Mutations in a minibinder against phenylalanyl-tRNA synthetase subunit alpha

The surface that the binder covered was a patch of β-strands and adjoining loops, with exposed phenylalanine, methionine and leucine side chains flanked by charged residues. It belonged to the alpha subunit of a Flavobacteriaceae phenylalanyl-tRNA synthetase, possibly represented here by a single domain. All structures and effects on binding described below came from computational prediction, not from experiment.

Target sequence: MKKDIEIPKSEGVYIAIVLEYNTEFEFDDWNAYLINDLDTDLEMVFVVTEGYDADRRTSKIRHAMPIVPKKSYAKVELMMEDVFTLNNKFSVSYFAESKLYDKKYIFRQNTINKKALRDIPHMESKGILMK

Starting binder sequence: HLSPDEERALDIIDLGIRIAREEGDEEEREKVEEFAEKAEENPGRDYKDLIREFVDILEEFEGEMYKLQIMFLKKLL

Predicted complex (target, then binder):
């Protein structure tokens, strides 16, 4: 059952931390999104999130999505600002065109802030993008 | 050598084994390790039989990641 693992060449799938206005409560929220910039659907998508620094680790949070359509996005989780002082790791796996891909995205501590906002593919709101 | 369906099935099973090893409780790890050892001892087995056995194991586990794996594996039967 085990086979030699090729290092996955992951292109076109990103994580973004997006600043969004919450109209219900009239304040801004930060939300993590998985961005599918490919022209094919992602299937069996898993995202495991964890925060850490030299002294601390949060619990891992697990997300599963059956499909993320081509040229689209899916919300992973709300991000509370108190985790921005940690390194925030997103361990992502998915199938694209029947091949398994696995990639880790790390937002270094103190790099998520309003001064770093930029345009995010397929979204109207701005955020911090990790390719 | 491997058909696309067989390769996909083995990839899903291998991912499920990794999840149980890293995140499972003692019982989940023991069941998955027993399955993995048995499968390695019999490398010529029909992959659909591997699917059926692994799905039977996963159905006893809790978690959305396991449920999603079951769904995708069953599509390959």
């Amino acid at each position: 059952m085990k086979k030699d693992i090729e290092i996955p060449k992951s292109e076109g799938v990103y994580i973004a931390i997006v600043l969004e206005y919450n109209t219900e409560f009239e304040f801004d929220d930060w939300n993590a999104y998985l961005i599918n910039d490919l022209d094919t659907d992602l299937e069996m998508v898993f995202v495991v999130t964890e925060g850490y620094d030299a002294d601390r680790r949060t619990s891992k949070i697990r997300h599963a999505m059956p499909i993320v359509p081509k040229k689209s996005y899916a919300k992973v989780e709300l991000m509370m600002e108190d985790v921005f002082t940690l390194n925030n790791k997103f361990s992502v796996s998915y199938f694209a065109e029947s091949k398994l891909y696995d990639k880790k995205y790390i937002f270094r501590q103190n790099t998520i802030n309003k001064k770093a906002l930029r345009d995010i593919p397929h979204m109207e709101s701005k955020g911090i993008l990790m390719k | 050598h491997l058909s696309p369906d067989e390769e996909r099935a083995l990839d899903i099973i291998d991912l499920g084994i990794r999840i149980a090893r890293e995140e499972g409780d003692e019982e989940e790890r023991e069941k998955v390790e027993e399955f993995a050892e048995k499968a390695e001892e019999n490398p010529g087995r029909d992959y659909k039989d591997l699917i059926r056995e692994f799905v039977d194991i996963l159905e006893e586990f809790e978690g959305e990641m396991y449920k999603l794996q079951i769904m995708f594996l069953k599509k390959l039967l």

The 77-residue binder engaged mainly through helices 1 and 4, which lay over target Met44, Phe46 and Phe95. Each mutant was made from, and compared with, the parent sequence, meaning the best design up to that point.

In the prediction, p.Lys67Glu + p.Gln69Met left affinity higher. On helix 4, position 67 made no lasting contact with either side chain, while methionine kept glutamine's contacts with target Met44 and Phe46. A nonpolar residue plausibly suited these partners better than an amide, though neither mutation was tested alone. Both were carried forward.

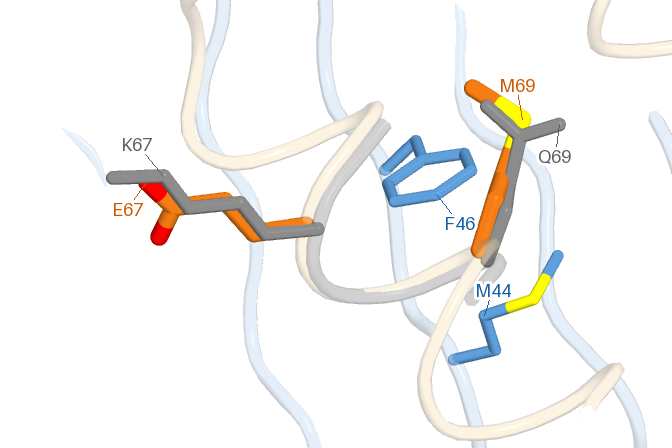
Mutations p.Lys67Glu + p.Gln69Met, with old side chains in gray, new ones in orange, and target Met44 and Phe46 in blue. These views use one predicted model apiece and draw its polar contacts as dashes; the description keeps to bonds found in a majority of the models.

With p.Asp14Ser, the binder was predicted to hold about as tightly as the parent sequence. Neither side chain at this helix 1 position steadily touched the target, so there was probably little to gain or lose. Asp14 stayed.

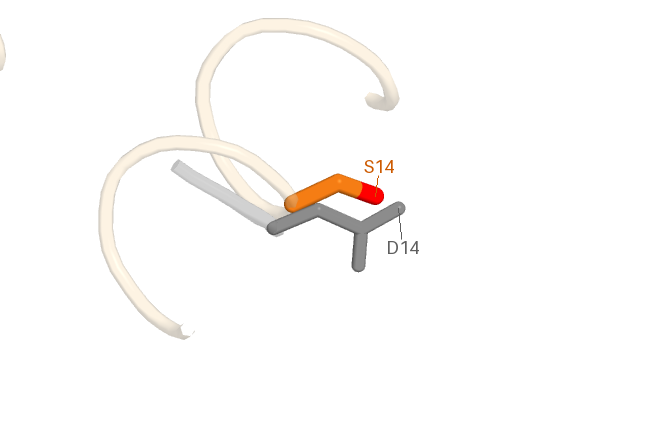
Mutation p.Asp14Ser, with no target residue near enough to be drawn.

For modelled binding, p.Leu15Met was strongly detrimental. On helix 1, leucine had rested against target Phe46, and methionine also reached Ser93, Tyr94, Phe95 and Leu100. Binder Glu22 gained polar contacts but approached the like-charged target Asp102, while binder Glu23, Leu68 and Phe72 each lost some packing. These shifts may have outweighed the wider reach, and Leu15 stayed.

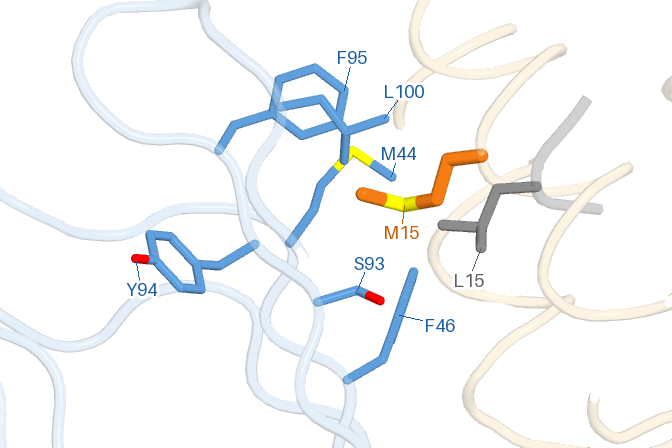
Mutation p.Leu15Met among target Phe46, Ser93, Tyr94, Phe95 and Leu100.

The pair p.Met65Gln + p.Phe72Ile fell far short of the parent sequence in predicted binding and was dropped. On helix 4, Met65 had lain against target Phe46 and Arg62, and Phe72 against target Glu43 and Met44. The mutant could not be placed reliably, so lost hydrophobic packing was only a possible explanation.

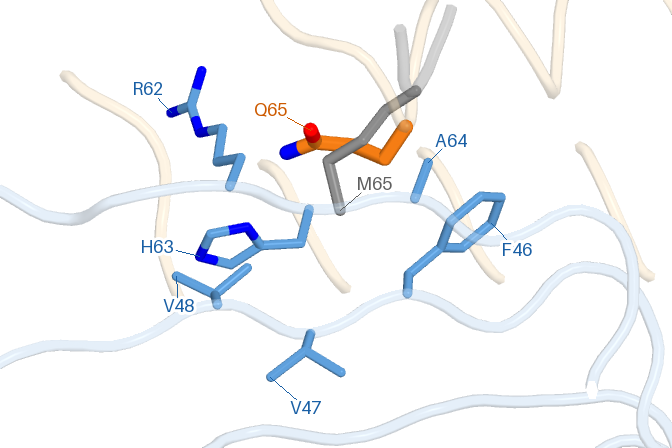
Mutation p.Met65Gln near target Phe46, Val48, Arg62 and Ala64.

When p.Arg18His + p.Phe72Gly was applied, computed binding went down. On helix 1, His18 replaced a salt bridge to target Asp102 with a hydrogen bond and touched target Ile7. Gly72 lost the ring's contacts with target Glu43 and Met44, and glycine also tends to destabilize helices. Either mutation could have been responsible, and neither was kept.

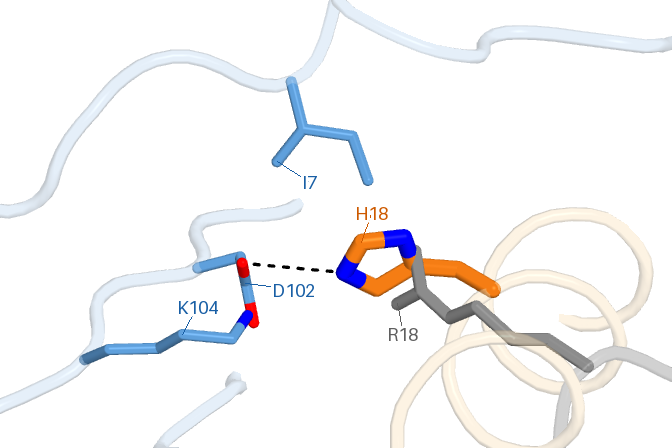
Mutation p.Arg18His with target Ile7, Asp102 and Lys104.

It appeared that p.Ile19Phe + p.Phe72Met left predicted affinity lower. Position 19 on helix 1 exchanged target Phe46 for Arg62, Met72 touched only target Met44, and binder Met69 lost its own contact with that residue. Thinner coverage of the hydrophobic patch was a plausible cause. The pair was dropped.

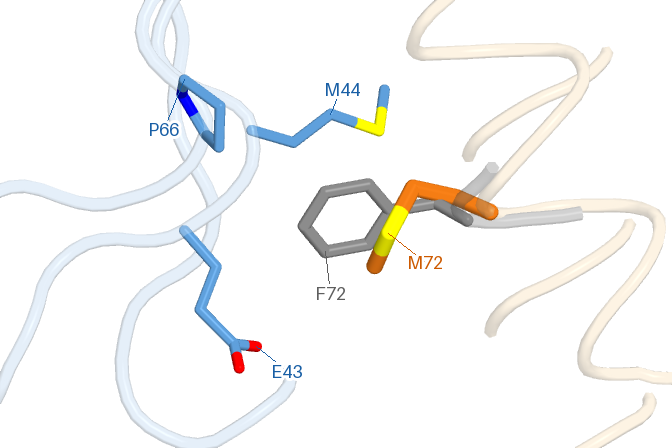
Mutation p.Phe72Met beside target Glu43, Met44 and Pro66.

The mutant p.Glu64Arg + p.Leu68Tyr was modelled as a much looser binder and was set aside. On helix 4, position 64 only grazed target Ala64 before and after. Tyr68 kept leucine's contacts with target Ala64, Met65 and Pro66 but lost Met44 and Phe46. The effect of that loss could not be separated from the charge reversal at 64.

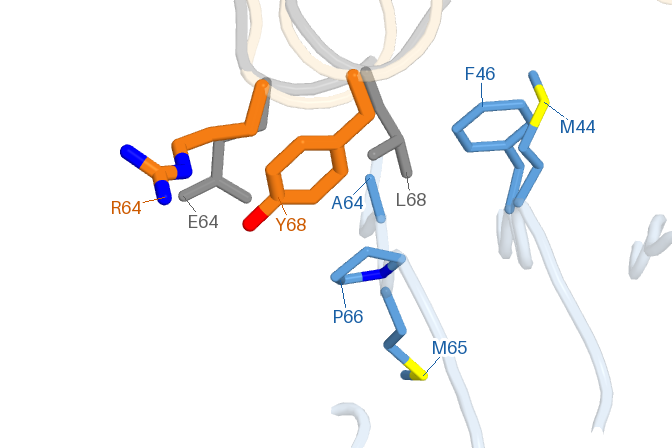
Mutations p.Glu64Arg + p.Leu68Tyr with target Met44, Phe46, Ala64, Met65 and Pro66.

For expected binding, p.Ile19Val + p.Leu68Phe was highly unfavorable. Both original residues had touched target Phe46, so the packing around that ring may have suffered from both helices at once. No dependable model of the complex emerged to confirm this, and the parent sequence stood.

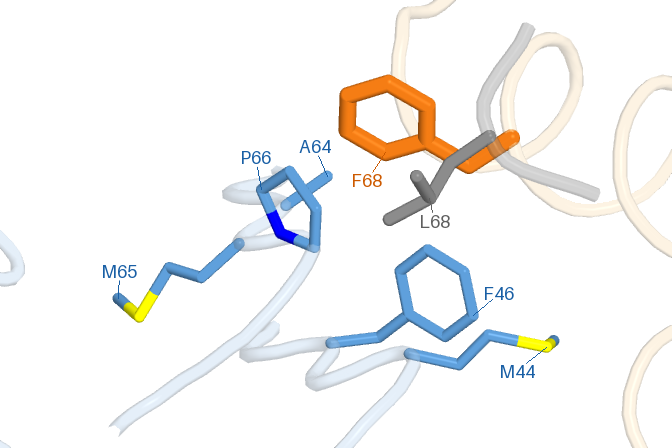
Mutation p.Leu68Phe near target Met44, Phe46, Ala64 and Pro66.

The pair p.Glu33Asp + p.Leu68Val outperformed the parent sequence in predicted binding, and both were kept. Position 33 on helix 2 had no stable contact before or after. Val68 let go of target Met65 but retained Met44, Phe46, Ala64 and Pro66, and binder Met71 now reached target Pro66. The shorter side chain may have let helix 4 settle differently, although its contribution was not isolated.

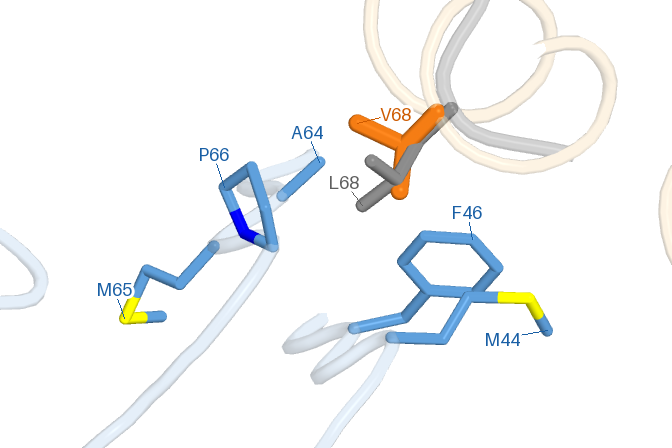
Mutation p.Leu68Val with target Met44, Phe46, Ala64 and Pro66.

Once p.Leu15His was introduced, computed binding went up. Histidine preserved the contact with target Phe46, added Leu100 and formed a hydrogen bond to Ser93, while binder Met65 gained target Ala64. A ring with polar nitrogens seemed well matched to a hydroxyl set among hydrophobic residues. His15 joined the parent sequence.

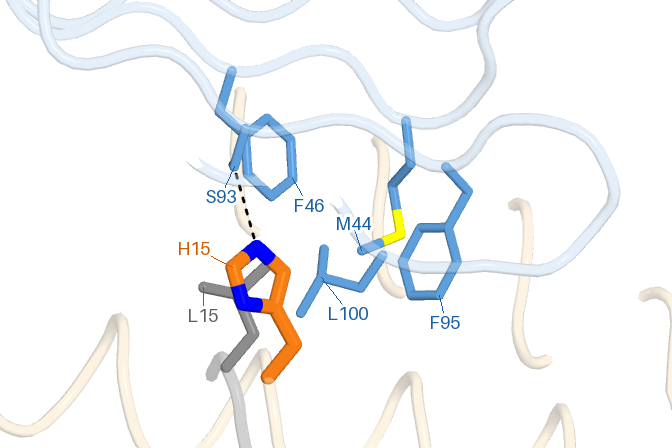
Mutation p.Leu15His among target Phe46, Ser93, Phe95 and Leu100.

The mutation p.Ala39Val seemed to leave predicted affinity about where it was. Unlike alanine, valine reached from helix 2 to target Met1, but binder Met65 lost target Ala64. Chain ends are often mobile, so the new contact may have been worth little. Ala39 stayed.

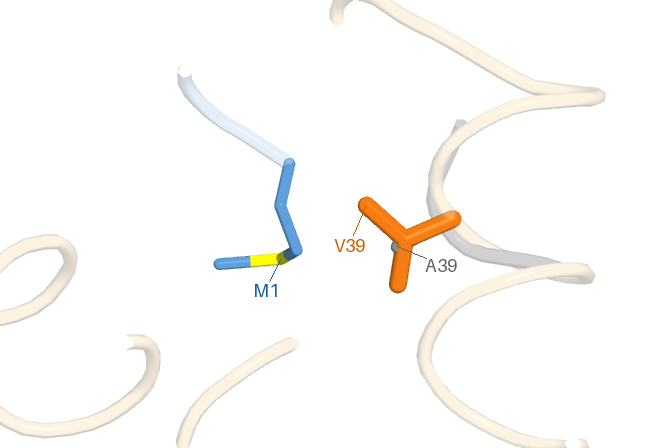
Mutation p.Ala39Val near target Met1, with the old binder superimposed on the new pose.

With p.Arg18Leu + p.Phe72Met, the binder was predicted to be far looser than the parent sequence. Arg18 had only brushed target Leu100 in this parent, whereas Phe72 had covered target Glu43, Met44 and Pro66. The mutant's placement was too uncertain to explain the loss, and it was dropped.

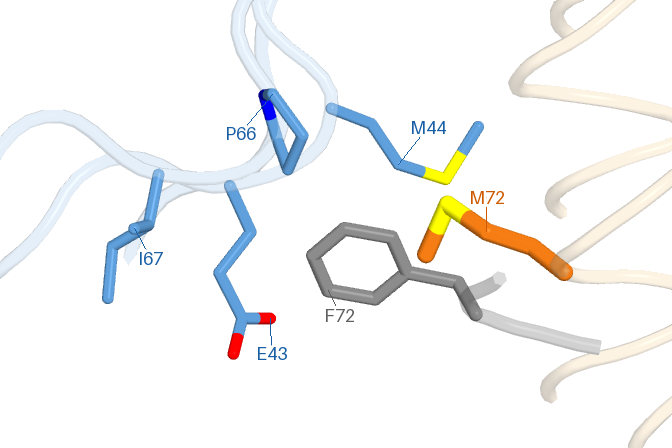
Mutation p.Phe72Met with target Glu43, Met44, Pro66 and Ile67.

For modelled binding, p.Arg18Leu + p.Glu64Phe was severely detrimental. Leu18 made no lasting contact. Phe64 lay against target Ala64 and Pro66 but lacked glutamate's hydrogen bond to the Ala64 backbone, and binder Val68 lost its contact with that alanine. Added hydrophobic surface perhaps failed to make up for two charged side chains. Neither mutation was kept.

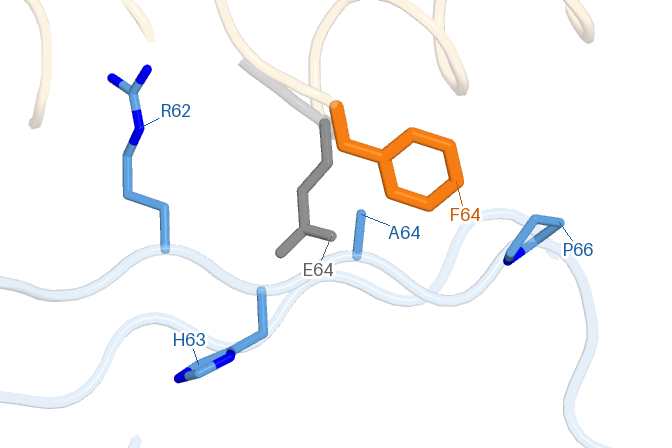
Mutation p.Glu64Phe beside target Arg62, His63, Ala64 and Pro66.

The single mutation p.Val68Tyr roughly matched the parent sequence in predicted binding, and Val68 stayed. Tyrosine again touched target Ala64, Met65 and Pro66 at the expense of Met44 and Phe46. New contacts, including a hydrogen bond from binder Arg8 to target Ser98, may have compensated. Bulk at 68 was thus tolerable here, suggesting that the earlier tyrosine mutant had suffered from p.Glu64Arg or from its different background.

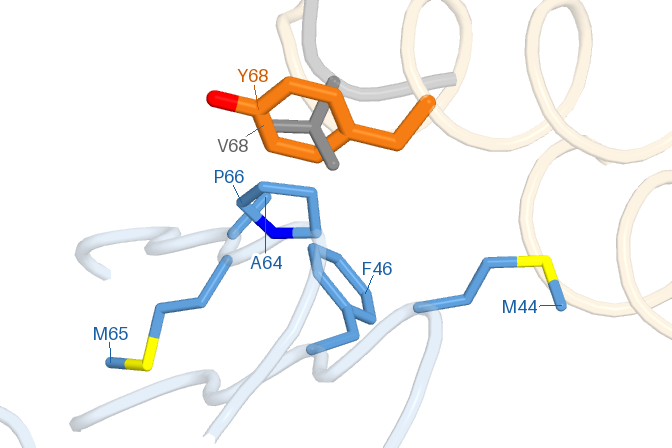
Mutation p.Val68Tyr with target Met44, Phe46, Ala64, Met65 and Pro66.

When p.His15Phe was applied, computed binding stayed about flat. Phenylalanine packed against target Ser93, Phe95 and Leu100, giving up Phe46 and the hydrogen bond, while binder Arg18 now bonded to target Ser93. A flat ring may therefore have mattered more at 15 than a hydrogen bond of its own. His15 was retained.

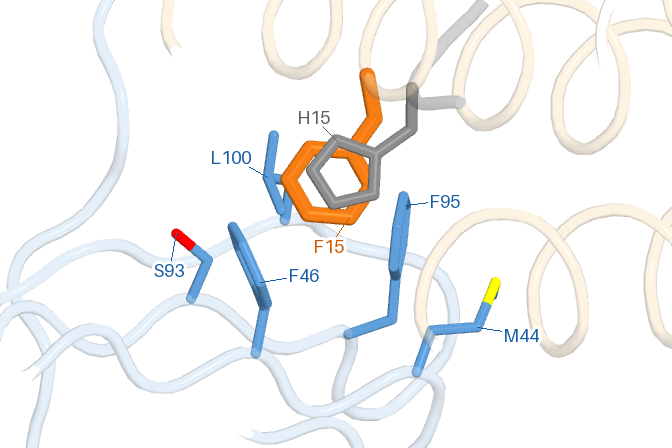
Mutation p.His15Phe among target Phe46, Ser93, Phe95 and Leu100.

In the prediction, p.Asp11Ala + p.Phe72Ile left affinity lower. On helix 1, Ala11 kept aspartate's contact with target Phe95, but Ile72 held only target Met44, losing Glu43 and Pro66. Binder Glu23 also lost its salt bridge to target Lys60. The contacts pointed toward position 72 without proving it, and the pair was dropped.

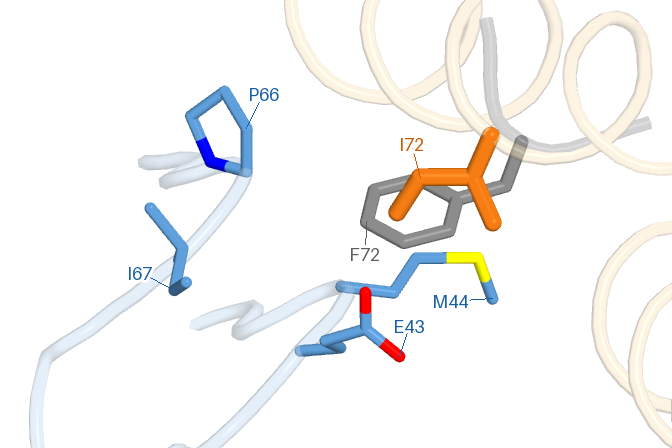
Mutation p.Phe72Ile near target Glu43, Met44, Pro66 and Ile67.

The mutant p.Met69Leu was modelled as a tighter binder and became the parent sequence. Leucine kept target Phe46 and released Met44. Binder His15 gained target Phe95 as binder Asp11 lost it, and Val68 lost target Ala64. A less flexible side chain may have cost less to fix in place, but the contacts alone did not explain the gain.

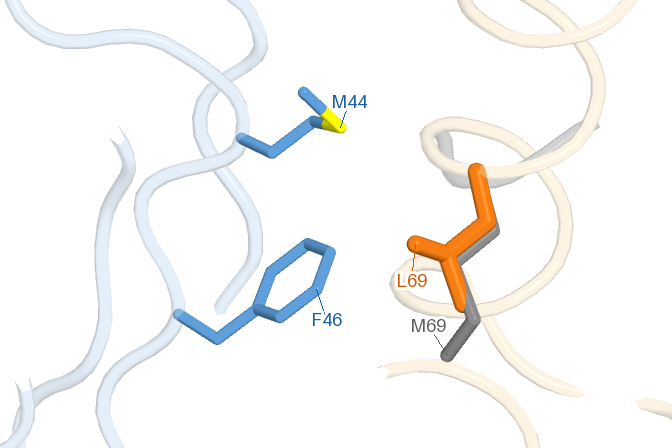
Mutation p.Met69Leu with target Met44 and Phe46.

For expected binding, p.Asp5Lys was essentially neutral. Neither residue, early in helix 1, engaged the target consistently, which probably explained why reversing the charge mattered little. Asp5 stayed.

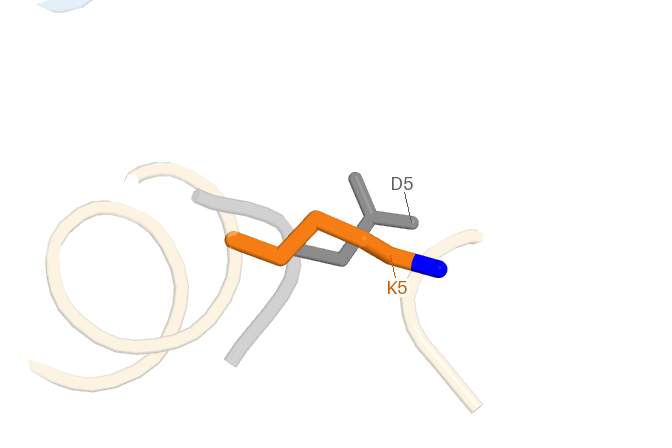
Mutation p.Asp5Lys, with no target residue close enough to show.

The best design overall carried p.Leu15His + p.Glu33Asp + p.Lys67Glu + p.Leu68Val + p.Gln69Leu. It was predicted to bind far better than the starting design, and its interface was modelled with confidence.

Final binder sequence: HLSPDEERALDIIDHGIRIAREEGDEEEREKVDEFAEKAEENPGRDYKDLIREFVDILEEFEGEMYEVLIMFLKKLL

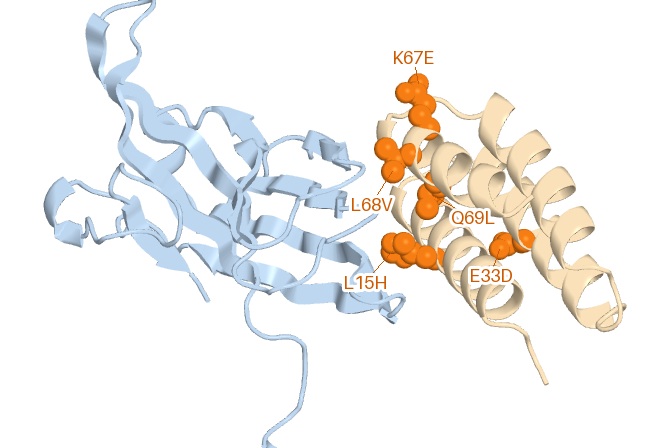
The final complex, with the target in pale blue, the binder in pale orange, and side chains that differ from the start as orange spheres.

The predictions favored a hydrophobic cover over target Met44, Phe46 and Phe95, supplied by binder Ile12, Ile19, Met65, Val68, Leu69 and Phe72, with Met71 extending it to target Pro66. Leucine did better than methionine at 69, and position 68 accepted valine or, in a later background, tyrosine. Position 15 did best with a ring, histidine or phenylalanine, facing target Ser93 and Leu100. Around this center, binder Arg8, Arg18 and Glu23 formed salt bridges with target Glu43, Asp102 and Arg62, respectively.

The predictions disfavored methionine at binder position 15 and every mutant that replaced Phe72, suggesting a need for a large aromatic residue there. Mutants altering binder Arg18, Ile19, Glu64 or Met65 also fared worse. These four, like Phe72, were only changed in pairs, so preserving them was the cautious reading rather than a proven requirement. The mutations at binder positions 5, 14 and 39, away from the main patch, offered no predicted gain.